The nanobody covers a patch of strands and adjoining loops on its target, a Streptomyces protein of peptidase inhibitor family I36. On this surface, aromatic and small aliphatic side chains lie beside glycine-containing loops whose backbone is open to hydrogen bonding.

Target sequence: MLVTAAALVMTSALATAPAQAGTVCNSGRLCLIRPGGETVNVVADSVPGCSTDGGRVFWGYEKLRNRSNRAFTVYHAGAELSRLDPGETISYNTEAVYTMCRWGF

Starting nanobody: QVQLQESGGGLVQPGGSLRLSCAASGSLSGYPIAGWYRQPPGKQREWVATIIGETNPIYADSVKGRFAISRDNAKNTVYLQMNDLKPEDTAVYYCNAGRIRGGSWGQGTQVTVSS

Predicted starting complex, target first:
């Protein structure tokens, strides 16, 4: 599921800037990054394991940045395309649909 | 593995319409991801449209607003309605159906948009 949300925060006595939650790739997360920098932070364990028939679909992202401690396999049209290891950032075609699953621990 | 066969291609003038069909040899209910790809002359195959389940279509920017993907699991068929066709749409169109991993490709059907 893609989430494109700005968090609105009001603090007492201060003019608020809208929280630009979509541009930071937090430590420990798998990050899906759109052209222009909008970033979806995914909890790695929310991606189904590669030992199952499940997975996650994504499209429209220019790159994935893996700041988690999990590895992922990425597929295009059902064929294995790449492995995304902890610490890696890999570019993808924004004009394509991909699927992925998560490896173990 | 399901076998897929495309039909509905042909020669059409710019501004015209075509409807492509992709018939499966068996049930498509086990293949939640279906899509259309195309290979223009001399170019690599490129994505056109994908439907996730029966109700969640997504499109490449170049076809959005002109093409519509749909699927009918009762008929084991995926469709691509192509409107306002342009010479740039000339390509062999391929159907794909699959899961998170694994899937099948059709043989392709030629679409030619030429005046």
């Amino acid at each position: 599921m893609l989430v494109t949300a700005a968090a609105l925060v009001m603090t007492s006595a201060l003019a608020t800037a809208p929280a630009q939650a979509g541009t930071v790739c937090n430590s420990g997360r798998l990050c899906l990054i759109r052209p222009g920098g909008e970033t979806v932070n995914v909890v790695a364990d929310s991606v189904p394991g590669c030992s199952t028939d499940g997975g996650r679909v994504f499209w429209g992202y220019e790159k994935l940045r893996n700041r988690s401690n999990r590895a992922f396999t990425v597929y295009h049209a059902g064929a294995e395309l790449s492995r995304l290891d902890p610490g890696e950032t890999i570019s993808y075609n924004t004009e394509a649909v991909y699927t992925m699953c998560r490896w173990g621990f | 593995q399901v076998q897929l066969q495309e039909s509905g291609g042909g020669l059409v003038q710019p501004g015209g319409s075509l409807r492509l069909s992709c018939a499966a040899s068996g049930s498509l209910s086990g293949y939640p991801i279906a899509g259309w790809y195309r290979q223009p002359p001399g170019k690599q195959r490129e994505w056109v449209a994908t439907i996730i389940g029966e109700t969640n279509p997504i499109y490449a920017d170049s076809v959005k607003g002109r093409f519509a993907i749909s699927r009918d699991n009762a008929k084991n068929t995926v469709y691509l309605q192509m409107n306002d066709l342009k010479p740039e749409d000339t390509a062999v169109y391929y159907c794909n159906a699959g899961r998170i991993r694994g899937g099948s490709w059709g043989q392709g059907t030629q679409v030619t948009v030429s005046s």

Residues are numbered sequentially along each chain, not by an antibody scheme. Every structure and change in binding described here is a prediction, with no measurement behind it.

In the starting design, the binder's CDR3 lies against target Gly54, Gly55, Tyr75, Gly78 and Thr99, while CDR2 meets target Trp59 and Val97. From the binder's framework, Trp47 covers target Glu95, Ala96 and Val97, Trp105 rests on target Ala77, and Asp61 makes a backbone hydrogen bond to target Glu95 despite their like charges.

The first mutant carries Ile58→Tyr in CDR2, where the isoleucine rests against target Trp59. It ranks far worse than the starting design. No reliable pose emerges, so the tyrosine's contacts are unknown, but its ring may be too large for the space beside the tryptophan.

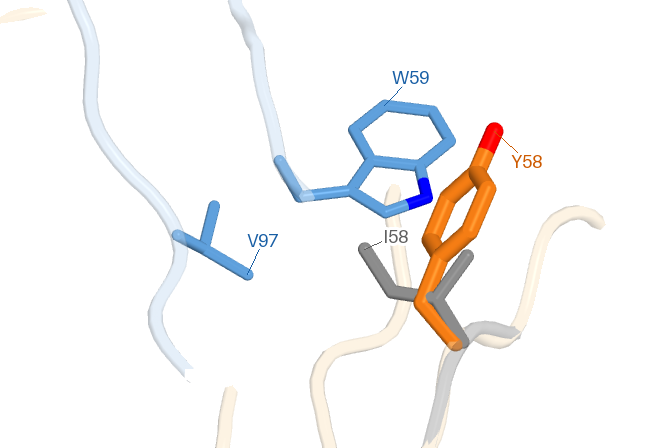
Ile58→Tyr laid onto the earlier pose, with the old side chain gray, the new one orange, and target Trp59 and Val97 blue. These views use one predicted model apiece and draw its polar contacts as dashes; only those that persist from model to model count as bonds in the text.

In CDR3, Ile100→Asp replaces a residue that lies over target Gly54, Gly55 and Thr99 and makes a backbone hydrogen bond to that threonine. The substitution is expected to reduce affinity sharply. The binder cannot be placed with confidence, plausibly because a carboxylate would shed water here without finding a compensating partner.

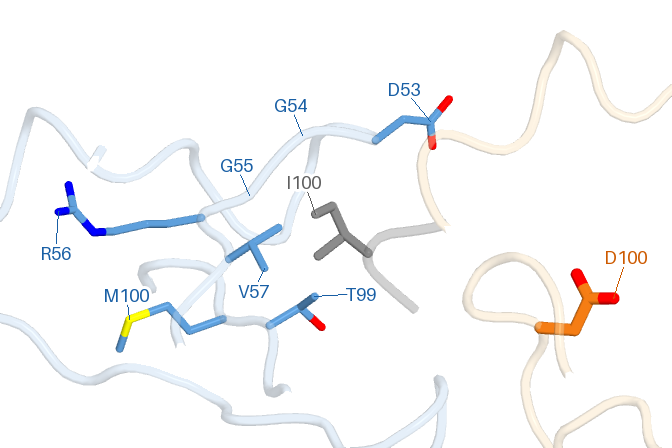
Ile100→Asp laid onto the earlier pose, near target Gly54, Gly55 and Thr99.

Ile58→Tyr returns together with Gly102→Tyr, altering both the contact with target Trp59 and a CDR3 glycine whose backbone hydrogen-bonds to that of target Gly78. The pair ranks far worse than the start and has no dependable pose. Since Tyr58 alone does similar damage, this says little about position 102.

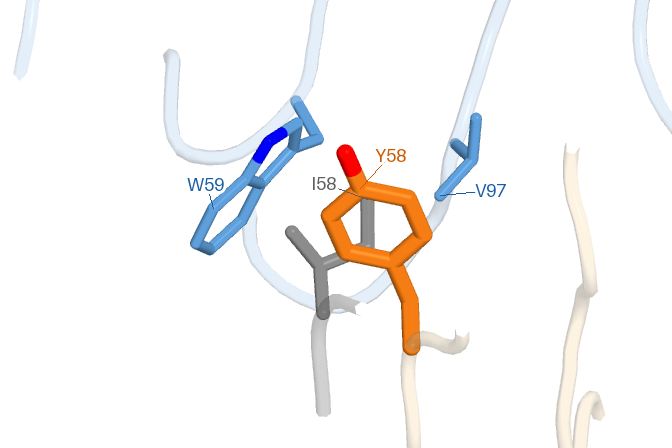
Ile58→Tyr from the double mutant, with target Trp59 and Val97.

Arg101→Gly removes a CDR3 side chain that hydrogen-bonds to the backbone of target Thr52 and to target Tyr75, against which it also lies. Predicted affinity falls steeply. The pose becomes uncertain, which suggests that the long, positive side chain helps anchor the loop.

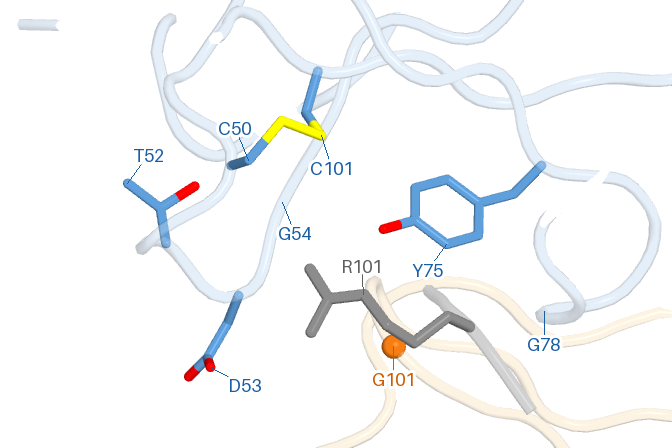
Arg101→Gly beside target Cys50, Thr52 and Tyr75.

The next mutant combines Ile58→Val, at the contact with target Trp59, and Ile100→Trp, over target Gly54, Gly55 and Thr99. It ranks worse than the start. The valine still meets Trp59, and the new tryptophan keeps the isoleucine's contacts while reaching target Asp53, but binder Asp61 loses its hydrogen bond to target Glu95. A slight change in seating may be responsible, though neither substitution can be singled out.

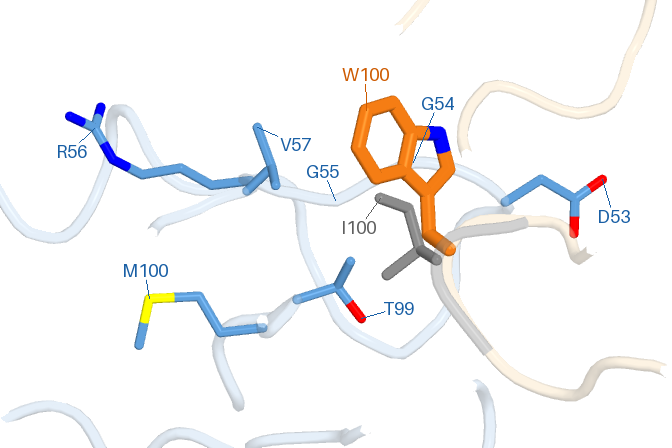
Ile100→Trp with target Asp53, Gly54, Gly55 and Thr99.

Ile58→Leu and Arg101→Leu together change the neighbor of target Trp59 and the hydrogen-bond partner of target Thr52 and Tyr75. A large loss of affinity is expected, and no convincing pose is found. A leucine side chain cannot supply the arginine's hydrogen bonds, although the altered branching at position 58 may also matter.

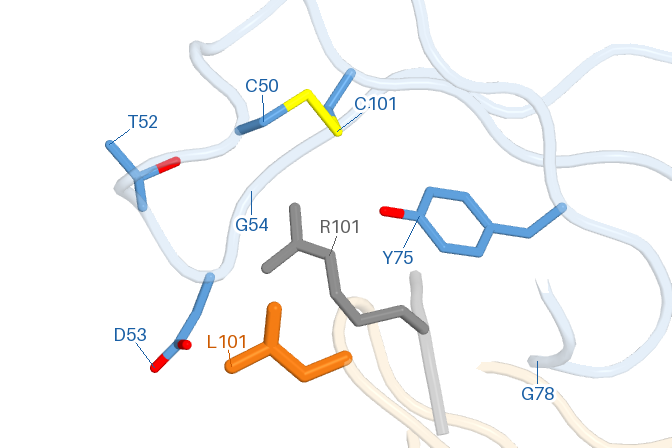
Arg101→Leu laid onto the earlier pose, near target Thr52 and Tyr75.

Arg101→Lys exchanges that same partner of target Thr52 and Tyr75 for another basic residue. This mutant ranks better than the start and becomes the best design so far. The lysine lies along Tyr75 and hydrogen-bonds to the backbone of target Cys50, in place of the arginine's bonds. It keeps the positive charge and much of the reach, and its compact tip may fit the backbone carbonyls here more easily.

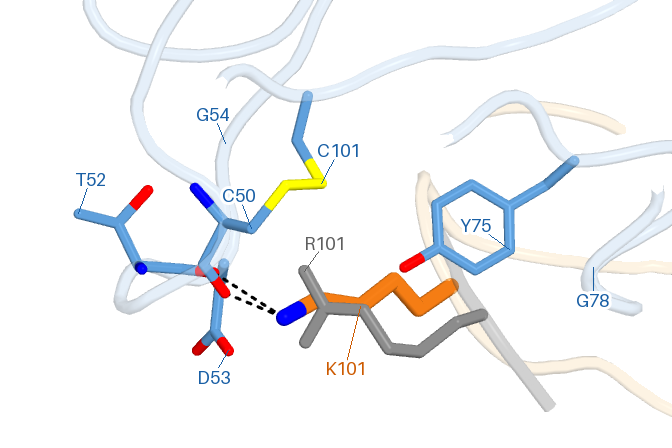
Arg101→Lys with target Cys50, Thr52 and Tyr75.

With Lys101 in place, Gly103→Ala adds a methyl group to a CDR3 residue that only grazes target Gly78. The ranking is essentially unchanged, and the glycine stays. The alanine brushes target Ala77 and Gly78, apparently too lightly to matter.

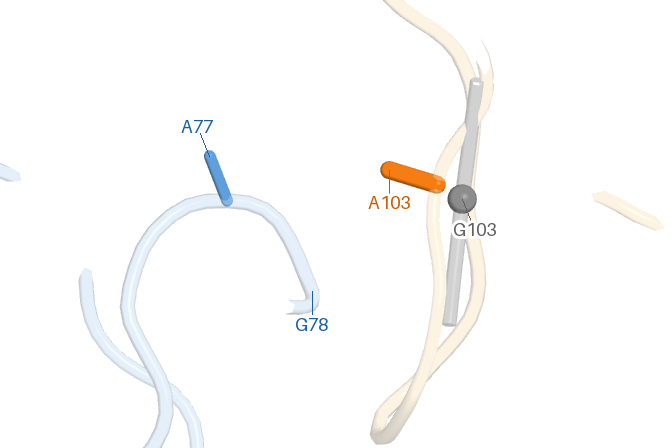
Gly103→Ala beside target Ala77 and Gly78.

Lys101→Pro replaces the side chain that reaches target Cys50 and Tyr75. The mutant ranks far worse than the best design so far, with no trustworthy pose. Proline has neither the reach nor a hydrogen-bond donor, and its ring may also distort CDR3.

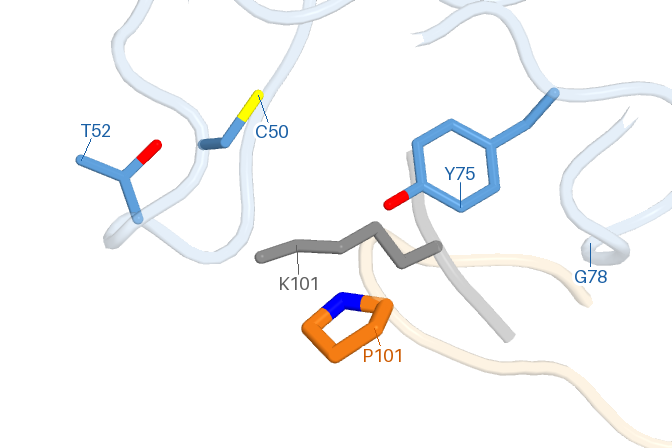
Lys101→Pro with target Cys50, Thr52 and Tyr75.

Gly103→Tyr puts an aromatic ring where the glycine skims target Gly78. It is expected to reduce affinity. The tyrosine does settle against target Ala77 and Gly78, and binder Ile100 gains contact with target Tyr75, so the contacts do not explain the loss. Perhaps the loop accommodates a methyl group freely but a ring only with strain.

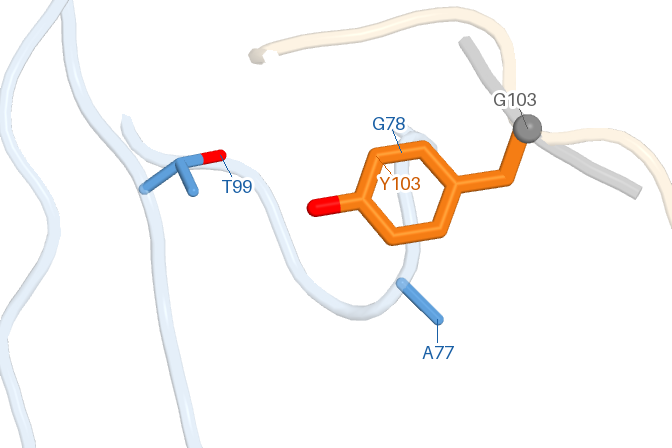
Gly103→Tyr with target Ala77, Gly78 and Thr99.

In CDR1, Pro32→Ala changes a residue in faint contact with target Met10. This mutant ranks worse. The alanine has no lasting contact with the target, and since so little is lost directly, the proline's value may lie in shaping its loop.

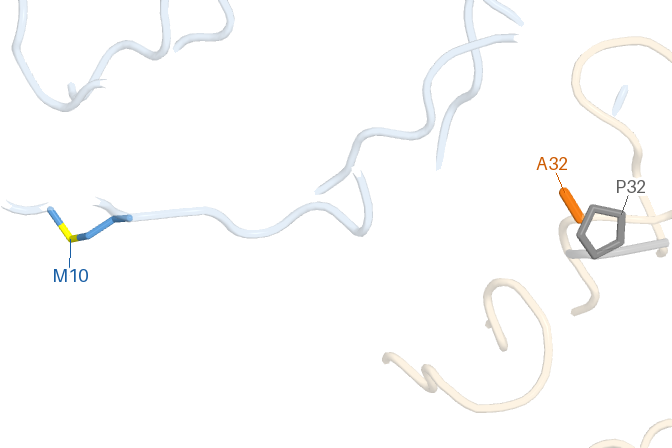
Pro32→Ala near target Met10.

Next door, Ile33→Tyr enlarges a side chain that lightly touches target Val57 and Thr99. The expected drop in affinity is large. The binder has no well-defined placement, possibly because the ring crowds the target's strands or the binder's own loops.

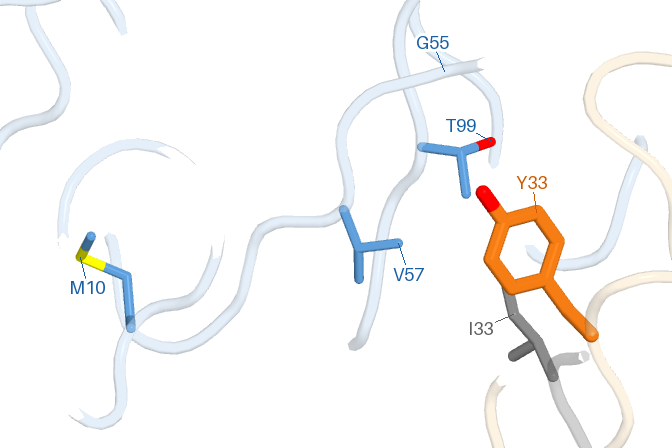
Ile33→Tyr with target Met10, Val57 and Thr99.

Asn96→Leu and Gly98→Phe come together in CDR3, where the asparagine just reaches target Ala77 and the glycine has no stable contact. The pair is expected to enhance affinity, and both join Lys101 in the best design so far. Leu96 sits against Ala77, Phe98 covers target Ala77 and Gly78, and the binder's framework Tyr37 now touches and hydrogen-bonds to target His76. Nonpolar bulk probably fills a loosely packed part of the interface, though each substitution's share is unknown.

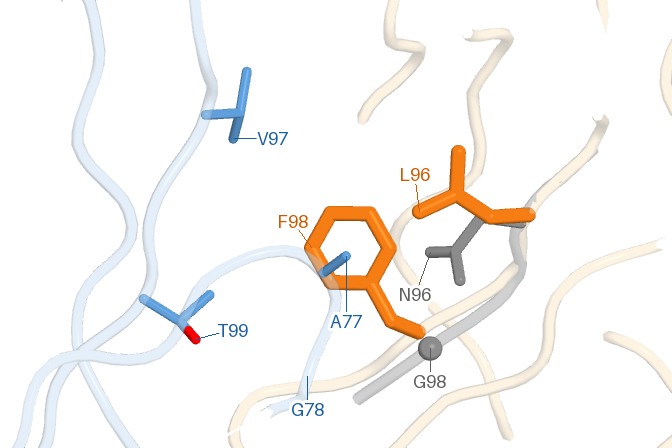
Asn96→Leu and Gly98→Phe with target Ala77, Gly78, Val97 and Thr99.

On this background, Ile33→Asn replaces an isoleucine that now leans on target Leu8. The mutant ranks better, and Asn33 is carried forward. The asparagine only grazes target Val57, while binder Phe98 trades its contact with target Gly78 for one with Val97. The benefit may therefore be indirect, with a compact residue at 33 letting the phenylalanine settle on a more hydrophobic spot. Limited room would also fit the earlier result with tyrosine.

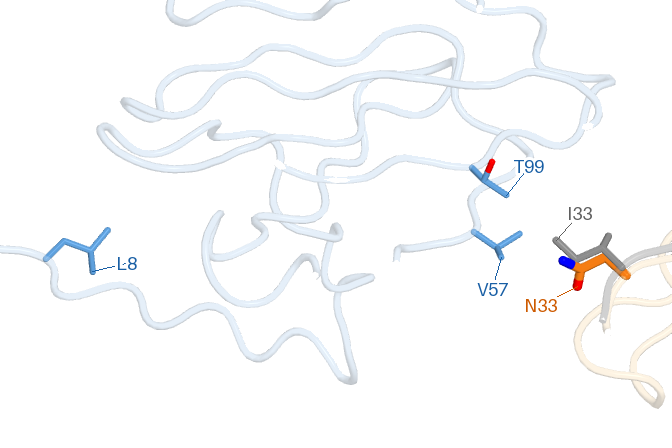
Ile33→Asn with target Leu8, Val57 and Thr99.

Thr50→Arg alters a CDR2 residue that sits against target Val97. It ranks far worse than the best design so far, and its pose is unresolved. A long, charged side chain is probably hard to bury against a valine in space that a threonine fills.

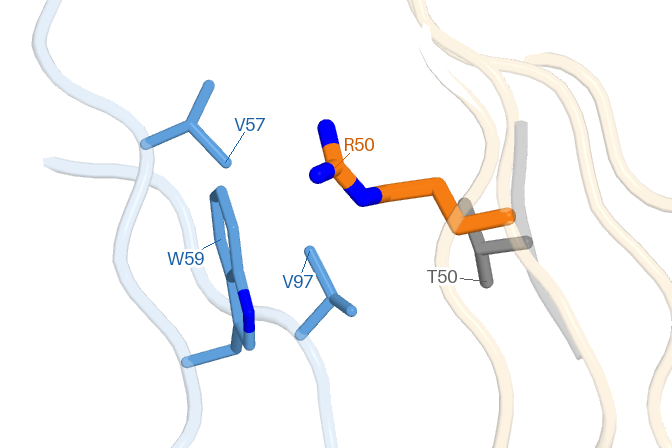
Thr50→Arg with target Val57, Trp59 and Val97.

Also in CDR2, Pro57→Ala changes a residue with no persistent target contact. Predicted affinity stays about level, and the proline is retained. The alanine likewise stays clear of the target, and a new contact between binder Ile58 and target Val97 brings no evident benefit.

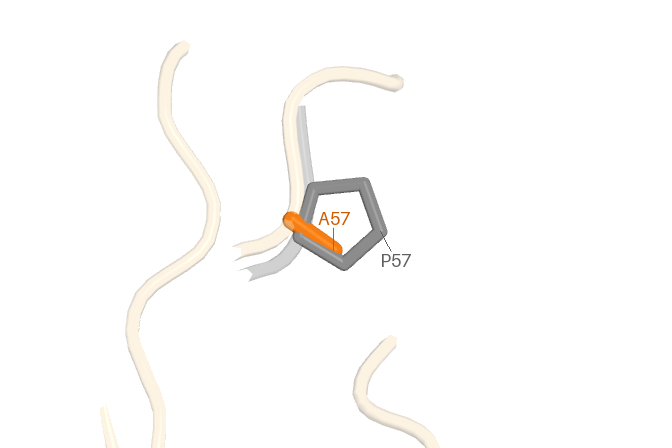
Pro57→Ala, with no target residue close enough to be drawn.

Leu96→Trp and Phe98→Asp replace the leucine on target Ala77 and the ring that now spans target Ala77, Val97 and Thr99. Together they are expected to reduce affinity greatly. No credible pose remains, and the cause could be excess bulk at 96, a charge on a largely nonpolar patch at 98, or both.

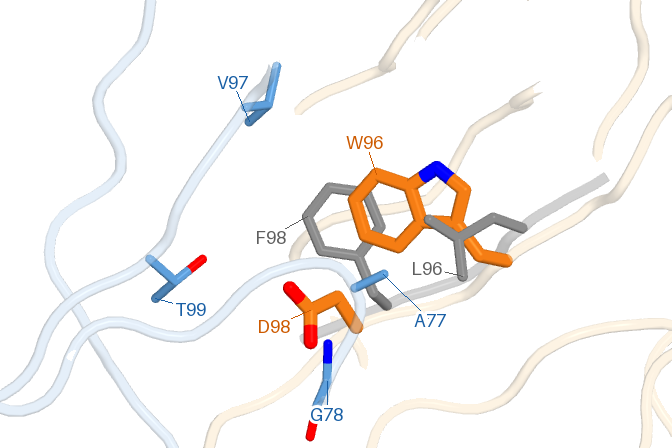
Leu96→Trp and Phe98→Asp with target Ala77, Gly78, Val97 and Thr99.

Phe98→Asn changes only the ring over target Ala77, Val97 and Thr99. This mutant ranks far worse. The asparagine scarcely reaches target Gly78 and Thr99, and the binder shifts. Its Ile100 leaves Thr99 for a backbone hydrogen bond to target Tyr75 and contact with target Cys101. Binder Pro32 meets target Gly54, and binder Lys101 loses its bond to target Cys50. The phenylalanine thus seems to hold this version of CDR3 in register.

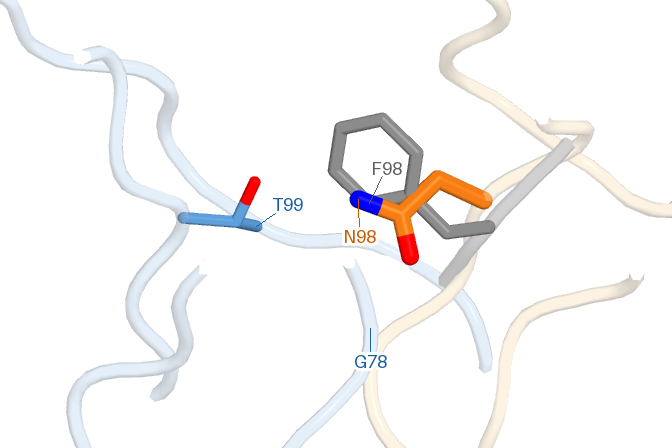
Phe98→Asn, with the old binder laid onto the new pose near target Gly78 and Thr99.

The best design overall carries Ile33→Asn, Asn96→Leu, Gly98→Phe and Arg101→Lys. It ranks far better than the start, and its interface is predicted with confidence.

Final nanobody: QVQLQESGGGLVQPGGSLRLSCAASGSLSGYPNAGWYRQPPGKQREWVATIIGETNPIYADSVKGRFAISRDNAKNTVYLQMNDLKPEDTAVYYCLAFRIKGGSWGQGTQVTVSS

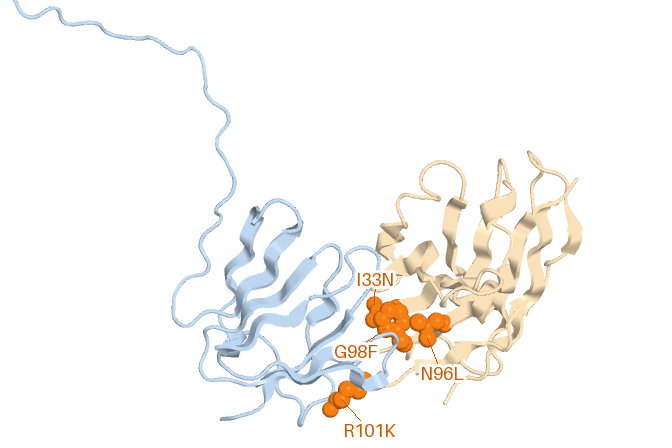
The final complex, with the target pale blue, the binder pale orange, and side chains that differ from the start as orange spheres.

Against this target, the predictions favor a CDR3 that combines nonpolar packing with hydrogen bonds to backbone. Binder Leu96 and Phe98 cover target Ala77, with the ring extending to Val97 and Thr99, and binder Ile100 covers target Gly54, Gly55 and Thr99. Position 101 does best with a long, positive donor, lysine ahead of arginine, which in the final design lies on target Tyr75 and bonds to the backbone of Cys50 and Thr52. Binder Gly102 pairs its backbone with target Gly78.

Around that core, the favored design keeps the modest side chains of Thr50, Ile52 and Ile58 against the patch formed by target Val57, Trp59 and Val97. It has proline at 32, a compact asparagine at 33 and a small residue at 103. Framework Tyr37, Trp47, Asp61 and Trp105 also meet the target, though alternatives there are untested. The predictions argue against tyrosine at binder positions 33, 58 and 103, arginine at 50, small polar or acidic residues in place of Phe98 or Ile100, and any loss of the basic side chain at 101.